# Mutating an antibody Fv against a DUF2795 protein

The target was a DUF2795 domain-containing protein from Methanoculleus.

Target sequence: MEVIETALPTAMTNSRIHEYLREAPYPATRQALVDRARKTGAPGDILRALERLPERLYASPDAVIETIGMLV

Starting heavy chain (HC) and light chain (LC), each numbered sequentially: VH: EVQLVESGGGLVQPGGSLRLSCAASGFSISDYAIHWVRQAPGKGLEWVAYIDLDVGTISYADSVKGRFTISADTSKNTAYLQMNSLRAEDTAVYYCARDLSEFLRLFGYWGQGTLVTVSS VL: DIQMTQSPSSLSASVGDRVTITCRASQSIYSFLAWYQQKPGKAPKLLIYSASRLQSGVPSRFSGSRSGTDFTLTISSLQPEDFATYYCQQGLWFSDTLTFGQGTKVEIK

Backbone model:
């Protein structure tokens, strides 16, 4: 019997995605983005999104976020 | 095949309570967010709440905060919307919907809807 | 909250017409935008996701485009089954809330 999940926290943490992307060495590879985000303590959903990025050079945080919006 | 089936709608007086159910099949509610979206008669779509068991978060629209509670039972693969302190403006068809993917809060799958009428 | 301003609220058109519907977001939502079609008594149906991607099974006369925070749904040649209400919706996954446009009813002229 699985437990009903009624006390989950309110969704507030994902608004900080830019903070986890700002410090990467742009133009950045996928691995550089993952490594930097992990070092700064990014939550698992951000790390999973970064790990799914295509292999290429990313010019900016906005380019990263745009690319995440194309993942299905 | 992904399917979502709502139930629990009905007629209730103002100040009353109802619990809606969204039974999911073809996927695990542990892996995708489940949303409630409502539509008042003759009006547009309004997002109400979501539960995301994978991320471990819940969110509510301002119009329902403090009155509605979203929850889930993974053993039944079912999400719930507990609606308390109901008002006439809560009268609507209530749909449950699932995200297209983990990173796209865009609704690829919808239930048929269940009608909630709040009337004296 | 991110406001989605959809226009027009309604339009009348004939079979074969080119129809455009627009949405404007109050701030950047990148390409995290969907378009839905809804017929009376039915659940909405996803047409376009990620601003310009056509959902499986949706006819190619439907297309979506983006310019900054302005989004457009185009029906290149309106068919009888396209008379419906259309909604845009922002789904930015790192936002707390989701919002729909007010809807556009497409009616037969």
């Amino acid at each position: 019997m699985e437990v009903i999940e009624t006390a989950l926290p309110t969704a507030m943490t994902n608004s900080r995605i830019h903070e986890y992307l700002r410090e990467a060495p742009y133009p950045a590879t996928r691995q550089a983005l993952v490594d930097r985000a992990r070092k700064t303590g990014a939550p698992g959903d951000i790390l999973r999104a970064l790990e799914r990025l295509p292999e290429r050079l990313y010019a900016s945080p906005d380019a990263v976020i745009e690319t995440i919006g194309m993942l299905v | 095949e992904v399917q979502l089936v709502e139930s629990g709608g009905g007629l209730v007086q103002p100040g009353g309570s109802l619990r809606l159910s969204c039974a999911a099949s073809g996927f695990s509610i542990s892996d995708y967010a489940i949303h409630w979206v409502r539509q008042a008669p003759g009006k547009g779509l309004e997002w109400v709440a979501y539960i995301d068991l994978d991320v471990g978060t819940i969110s509510y629209a301002d119009s329902v905060k403090g009155r509605f509670t979203i929850s889930a039972d993974t053993s039944k693969n079912t999400a719930y919307l507990q609606m308390n302190s109901l008002r006439a403006e809560d009268t609507a068809v209530y749909y449950c919907a699932r995200d297209l993917s983990e990173f796209l809060r865009l609704f690829g799958y919808w239930g048929q809807g269940t009608l909630v009428t709040v009337s004296s | 909250d991110i406001q989605m301003t959809q226009s027009p609220s309604s339009l009348s058109a004939s079979v074969g017409d080119r129809v455009t519907i627009t949405c404007r977001a109050s701030q950047s939502i990148y390409s995290f935008l969907a378009w839905y079609q809804q017929k009376p008594g039915k659940a909405p149906k996803l047409l376009i996701y990620s601003a310009s991607r056509l959902q499986s099974g949706v006819p190619s006369r439907f297309s979506g485009s983006r310019s900054g925070t302005d989004f457009t749904l185009t029906i290149s040649s309106l068919q009888p089954e396209d008379f419906a209400t259309y909604y845009c919706q922002q789904g930015l996954w790192f936002s707390d809330t989701l919002t729909f446009g007010q809807g556009t009813k497409v009616e037969i002229k």

All structures and binding outcomes here were computed, and none was measured.

## HC L53S + LC W93F

HC L53S + LC W93F was predicted to strengthen binding over the starting design, and this mutant became the reference. In CDR-L3, LC Trp93 had rested against target Ile17, Asp45, Ile46, Ala49 and Ile68; the smaller phenylalanine kept Asp45 and Ala49. In CDR-H2, HC Leu53 had only grazed target Leu8, and serine found no steady partner. The Fv shifted, and neighbouring HC residues left target Leu8 and Ala11. These losses did not explain the gain, and neither mutation could be credited alone.

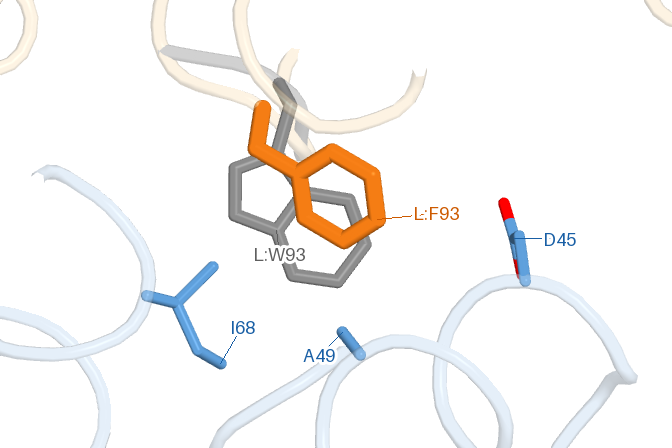
LC W93F by target Asp45, Ala49 and Ile68, with the old binder laid onto the new pose, the old side chain gray, the new one orange and target residues blue. Only one of the repeated predictions is pictured each time, with dashes for its possible hydrogen bonds; the text counts only contacts that most of the models share.

## HC L100M

The HC L100M mutant was expected to bind about as well as the reference, which was retained. Although the pose moved, neither leucine nor methionine at this CDR-H3 position made lasting contact with the target, which probably made the exchange of similar nonpolar side chains harmless.

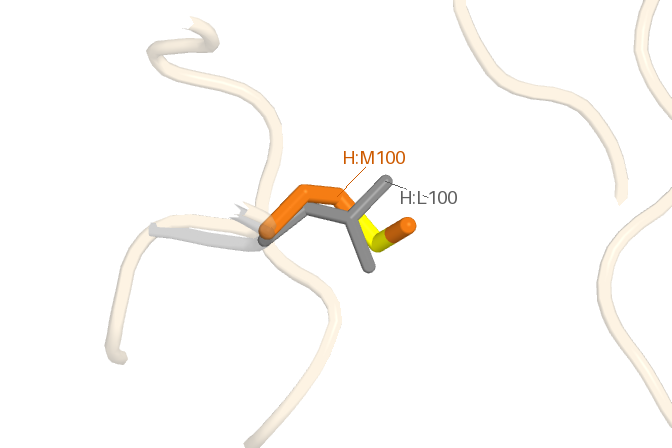
HC L100M, with the old binder laid onto the new pose and no target residue near enough to draw.

## HC L104F + LC F32K

The binder bearing HC L104F + LC F32K stuck to the target far worse than the reference in the model, and was discarded. HC Leu104 in CDR-H3 had lain against target Gly69, and LC Phe32 in CDR-L1 against Ile65, Ile68 and Gly69. The mutant could not be placed reliably. A bulkier ring may have crowded this helix, or lysine may have brought charge onto a nonpolar face.

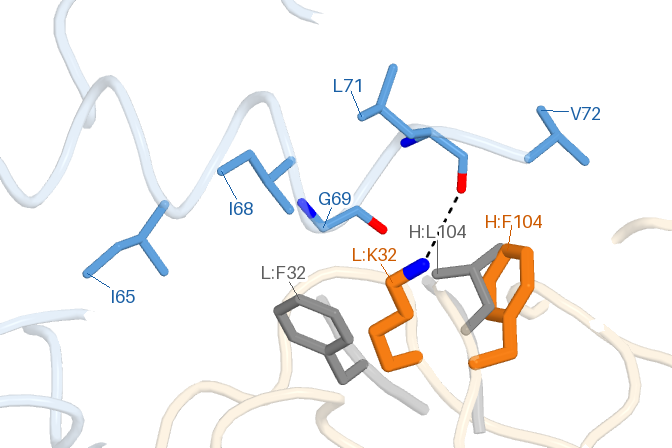
LC F32K and HC L104F with target Ile65, Ile68, Gly69, Leu71 and Val72.

## HC E102V

Predicted binding improved after HC E102V, which was carried forward. In CDR-H3, HC Glu102 had formed a salt bridge with target Arg48 in the starting design, but hardly reached it in the reference. Valine settled against that arginine, and the pose shifted. HC Phe103 left Arg48, while HC Asp52 gained a salt bridge to it and HC Val55 met target Gly44 and Arg48. Arginine has a nonpolar stem and a charged tip, and the new arrangement plausibly served both.

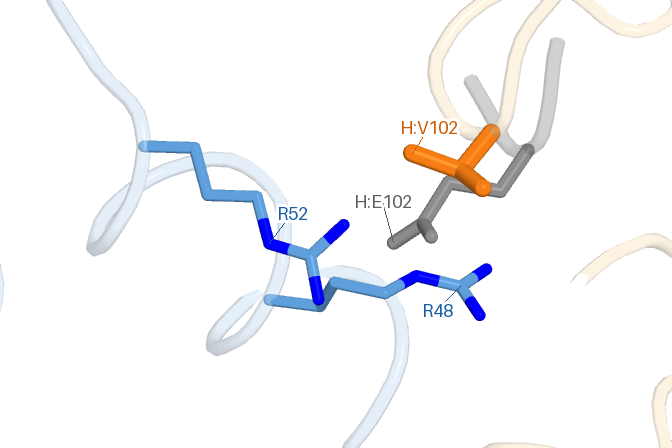
HC E102V beside target Arg48 and Arg52.

## LC F94Y + LC D96R

The LC F94Y + LC D96R mutant was a better predicted binder than the reference and replaced it. In CDR-L3, LC Tyr94 kept the phenylalanine's contacts with target Asn14, Ile17 and Ile46, but lost Ile65 and a backbone hydrogen bond to Arg16. LC Asp96 had brushed target Arg16, whereas arginine brushed Thr13 and Asn14. LC Gln27 also left target Asn14. The contacts offered no clear reason for the improvement, which belonged to the pair.

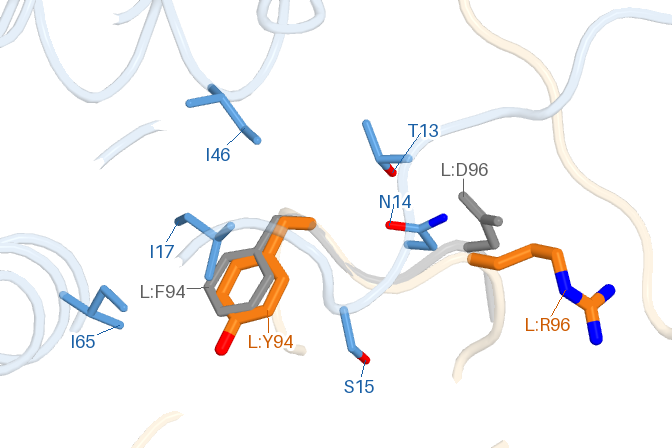
LC F94Y and LC D96R near target Thr13, Asn14, Ser15, Ile17, Ile46 and Ile65, with the old binder laid onto the new pose.

## HC I58H + HC V102Q

HC I58H + HC V102Q greatly loosened the modelled grip on the target, and neither mutation was kept. At HC position 58 in CDR-H2, histidine, like isoleucine, only skimmed the target's N-terminal loop. HC Gln102 traded valine's contact with target Arg48 for a hydrogen bond to Arg52. LC Arg96 reached target Thr13, but LC Phe93 left Asp45. Losing the nonpolar support for Arg48 was a possible cause, although the histidine could also have contributed.

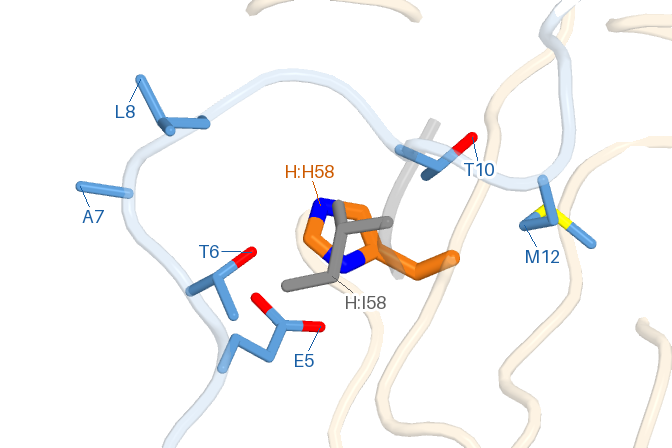
HC I58H beside target Glu5, Thr6, Ala7, Leu8, Thr10 and Met12.

## HC V102W

HC V102W sharply weakened predicted binding, so valine stayed. Tryptophan touched target Ala49 and Arg52 as well as Arg48, but its CDR-H3 neighbours lost contacts: HC Ser101 with target Val72, HC Phe103 with Ala49, and HC Leu104 with Gly69. The large ring apparently gained surface by displacing the rest of its loop.

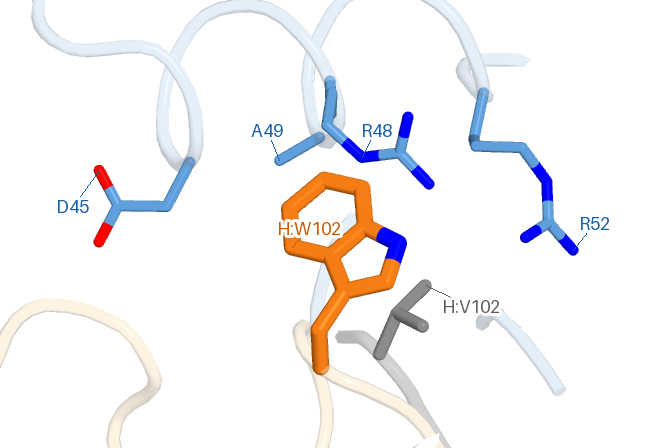
HC V102W with target Asp45, Arg48, Ala49 and Arg52.

## LC F93L

The LC F93L mutant was expected to bind far less tightly than the reference and was dropped. By this stage LC Phe93 was nestled among target Ile17, Asp45, Ile46, Ala49 and Ile68. With leucine, no dependable pose emerged. Hydrophobicity alone seemed insufficient, and the site probably needed the reach and flat shape of a phenyl ring.

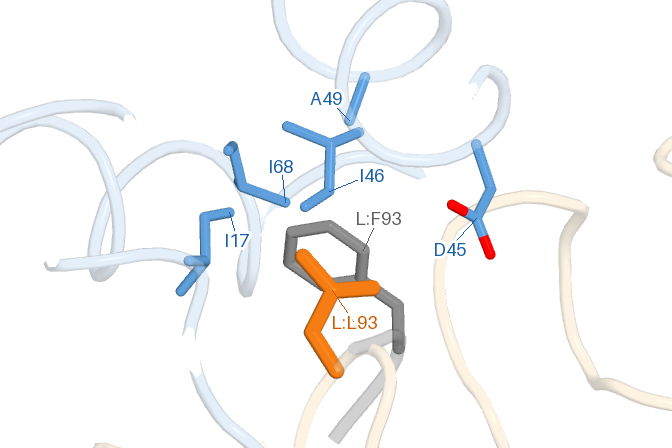
LC F93L among target Ile17, Asp45, Ile46, Ala49 and Ile68.

## HC D52V

The binder bearing HC D52V was predicted to hold the target much more poorly than the reference, and was rejected. The salt bridge from CDR-H2 to target Arg48 vanished, and valine made no stable contact. HC Val55 also lost target Gly44, Asp45 and Arg48. New contacts from HC Thr57 and Ile58 to target Ala11 did not compensate, suggesting that the aspartate both paired with the arginine and positioned its own loop.

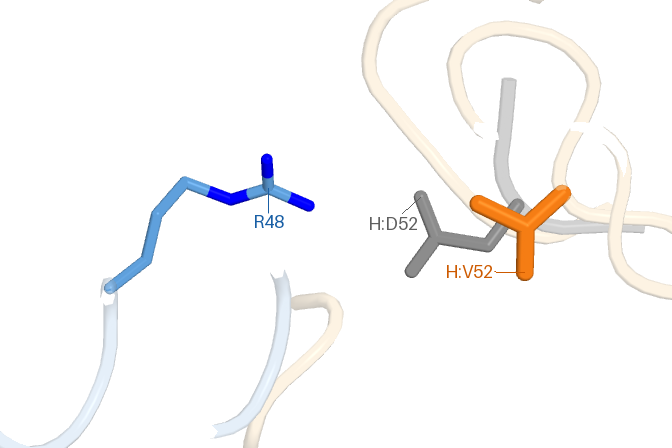
HC D52V beside target Arg48.

## LC S31V

Computed binding improved after LC S31V, and this mutant became the reference. In CDR-L1, LC Ser31 had made only marginal contact with target Glu66 and Met70. Valine sat against Gly69 and Met70. Its methyl groups probably suited the nonpolar methionine and the helix surface that glycine leaves exposed.

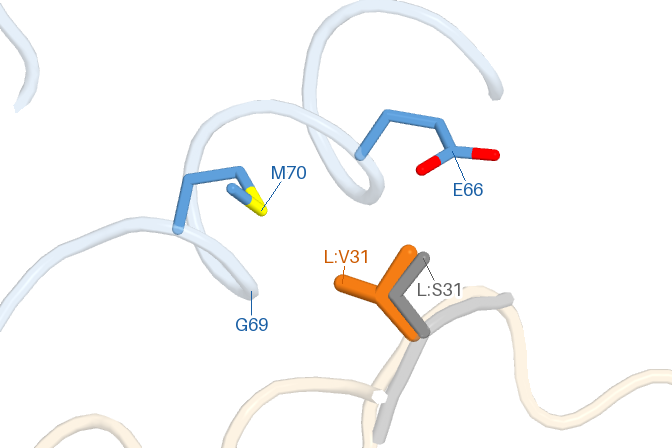
LC S31V with target Glu66, Gly69 and Met70.

## HC D54L + LC Y30W

The HC D54L + LC Y30W mutant was a far worse predicted binder than the reference, which remained in place. Leucine in CDR-H2 still touched target Arg48 but lacked the aspartate's salt bridge. Tryptophan in CDR-L1 covered target His18, Asp62, Ile65 and Glu66, without tyrosine's hydrogen bonds to His18 and Asp62. HC Phe103 also left target Val72, and LC Phe32 left Ile65. Each mutation exchanged polar bonding for mere contact, so either could have been costly.

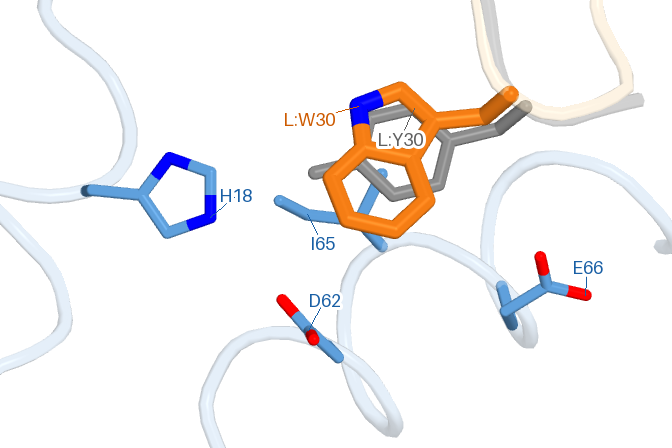
LC Y30W with target His18, Asp62, Ile65 and Glu66.

## HC I58W + LC F93R

HC I58W + LC F93R loosened the predicted grip severely and was set aside. HC Ile58 had only skirted target Pro9, whereas tryptophan met Thr6 and Thr10 and hydrogen-bonded to the latter. LC Arg93 formed a salt bridge with target Asp45 but gave up Ile17, Ile46, Ala49 and Ile68. HC Asp52 lost its bridge to target Arg48, and HC Val55 left Gly44 and Arg48. The new polar bonds apparently could not repay these losses.

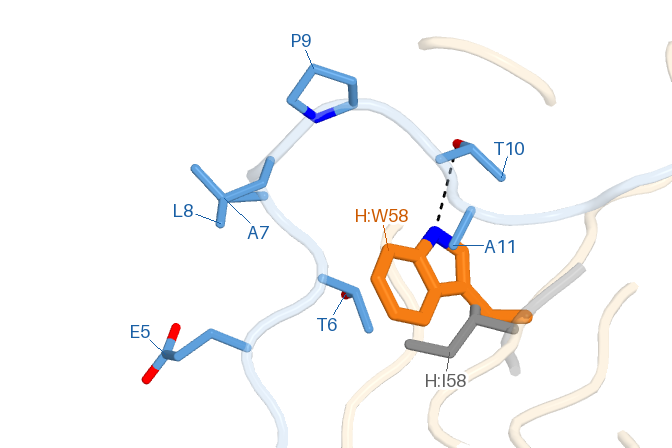
HC I58W along target residues Glu5 to Ala11.

## LC F93W + LC Y94F

LC F93W + LC Y94F greatly weakened modelled binding and was not adopted. Both mutations restored starting residues. LC Trp93 gained a hydrogen bond to the backbone of target Asp45 but lost Ile17. LC Phe94 exchanged target Ser15 and Ile46 for Asn14 and Ile65, and HC Phe103 left target Val72. These modest changes did not fully explain so large a drop, although the two rings may have fitted less well together.

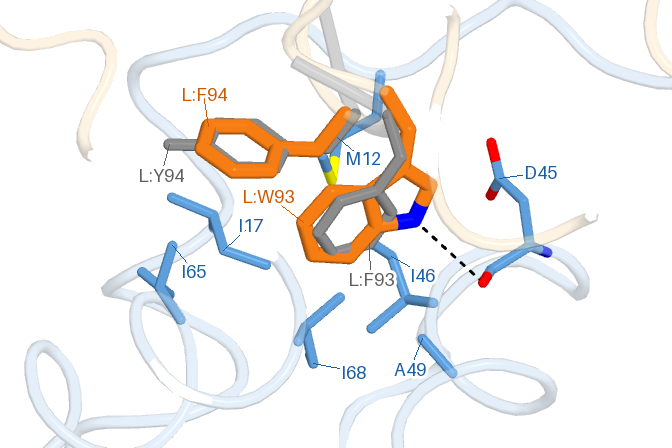
LC F93W and LC Y94F with target Met12, Ile17, Asp45, Ile46, Ala49, Ile65 and Ile68.

## HC F103L

The HC F103L mutant was expected to bind about as tightly as the reference, which was kept. Leucine in CDR-H3 retained target Ala49, Arg52 and Leu71 but lost Ile68 and Val72, and LC Tyr94 left target Ser15. Meanwhile HC Val102 gained contact with target Arg52 and a backbone hydrogen bond to Arg48, perhaps balancing the losses.

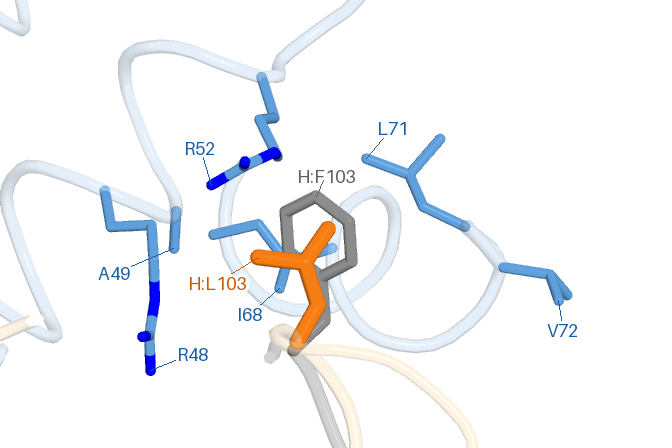
HC F103L with target Arg48, Ala49, Arg52, Ile68, Leu71 and Val72.

## HC F103D

The binder bearing HC F103D stuck to the target worse than the reference in the model, so phenylalanine stayed. Aspartate formed salt bridges with target Arg48 and Arg52, and HC Val102 made the same gains as beside leucine. However, the aspartate lost target Leu71 and Val72, LC Phe93 left Asp45, and LC Tyr94 left Ser15. The charge pairs may not quite have offset the lost nonpolar contact and the cost of stripping water from a carboxylate.

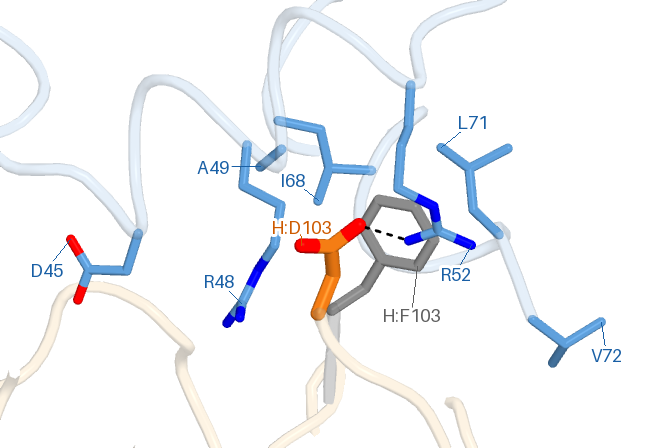
HC F103D with target Asp45, Arg48, Ala49, Arg52, Ile68, Leu71 and Val72.

## HC F103D + LC S95V

Predicted binding was essentially unchanged after HC F103D + LC S95V, and the reference stood. HC Asp103 again bridged target Arg48 and Arg52. In CDR-L3, LC Ser95 had lacked a steady partner, and valine merely grazed target Asn14. The pose shifted, and HC Ser101 gained a hydrogen bond to the backbone of target Leu71. Comparison with HC F103D alone suggested that the valine offset the aspartate's penalty, possibly by repositioning the Fv.

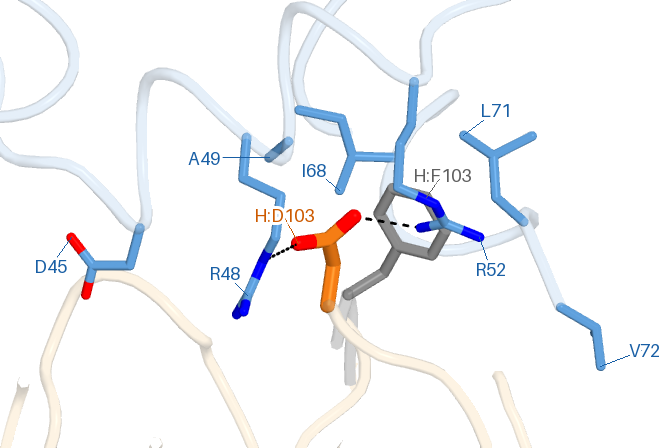
HC F103D, as modelled in the double mutant, with target Asp45, Arg48, Ala49, Arg52, Ile68, Leu71 and Val72.

## The resulting design

The best design carried HC L53S + HC E102V + LC S31V + LC W93F + LC F94Y + LC D96R. It was predicted to bind far better than the starting Fv, with a confidently modelled interface.

Its sequence: VH: EVQLVESGGGLVQPGGSLRLSCAASGFSISDYAIHWVRQAPGKGLEWVAYIDSDVGTISYADSVKGRFTISADTSKNTAYLQMNSLRAEDTAVYYCARDLSVFLRLFGYWGQGTLVTVSS VL: DIQMTQSPSSLSASVGDRVTITCRASQSIYVFLAWYQQKPGKAPKLLIYSASRLQSGVPSRFSGSRSGTDFTLTISSLQPEDFATYYCQQGLFYSRTLTFGQGTKVEIK

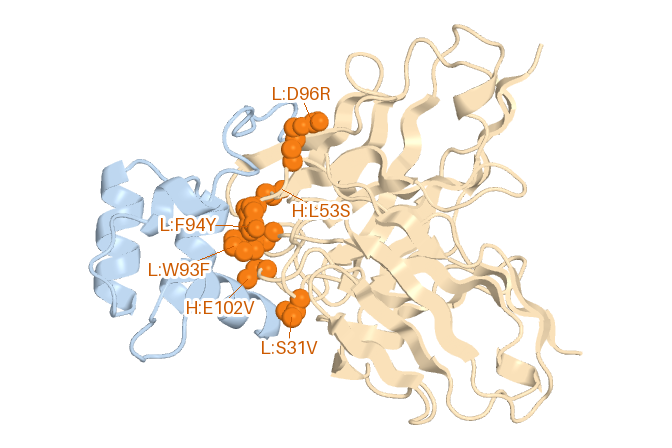
The whole final complex, with the target pale blue, the binder pale orange and side chains that differ from the start as orange spheres.

## What the target wants from a binder

The predictions favored a phenylalanine at LC 93, against target Ile17, Asp45, Ile46, Ala49 and Ile68. Leucine there fared badly, as did double mutants containing arginine or tryptophan. The neighbouring LC Tyr94 and Arg96 were favored as a pair.

Around target Arg48, they favored an aspartate at HC 52 and a compact nonpolar valine at HC 102, where bulk was best avoided. The salt bridge from HC Asp54 and the hydrogen bonds from LC Tyr30 to target His18 and Asp62 also seemed worth keeping, although they were only removed together.

Along target Ile65 to Val72, the favored side chains were nonpolar: valine at LC 31, phenylalanine or leucine at HC 103 and, on weaker evidence, the original LC Phe32 and HC Leu104. Aspartate at HC 103 broke even only alongside LC Val95. Overall, the predictions argued against adding bulk or new polar bonds at the expense of the existing fit.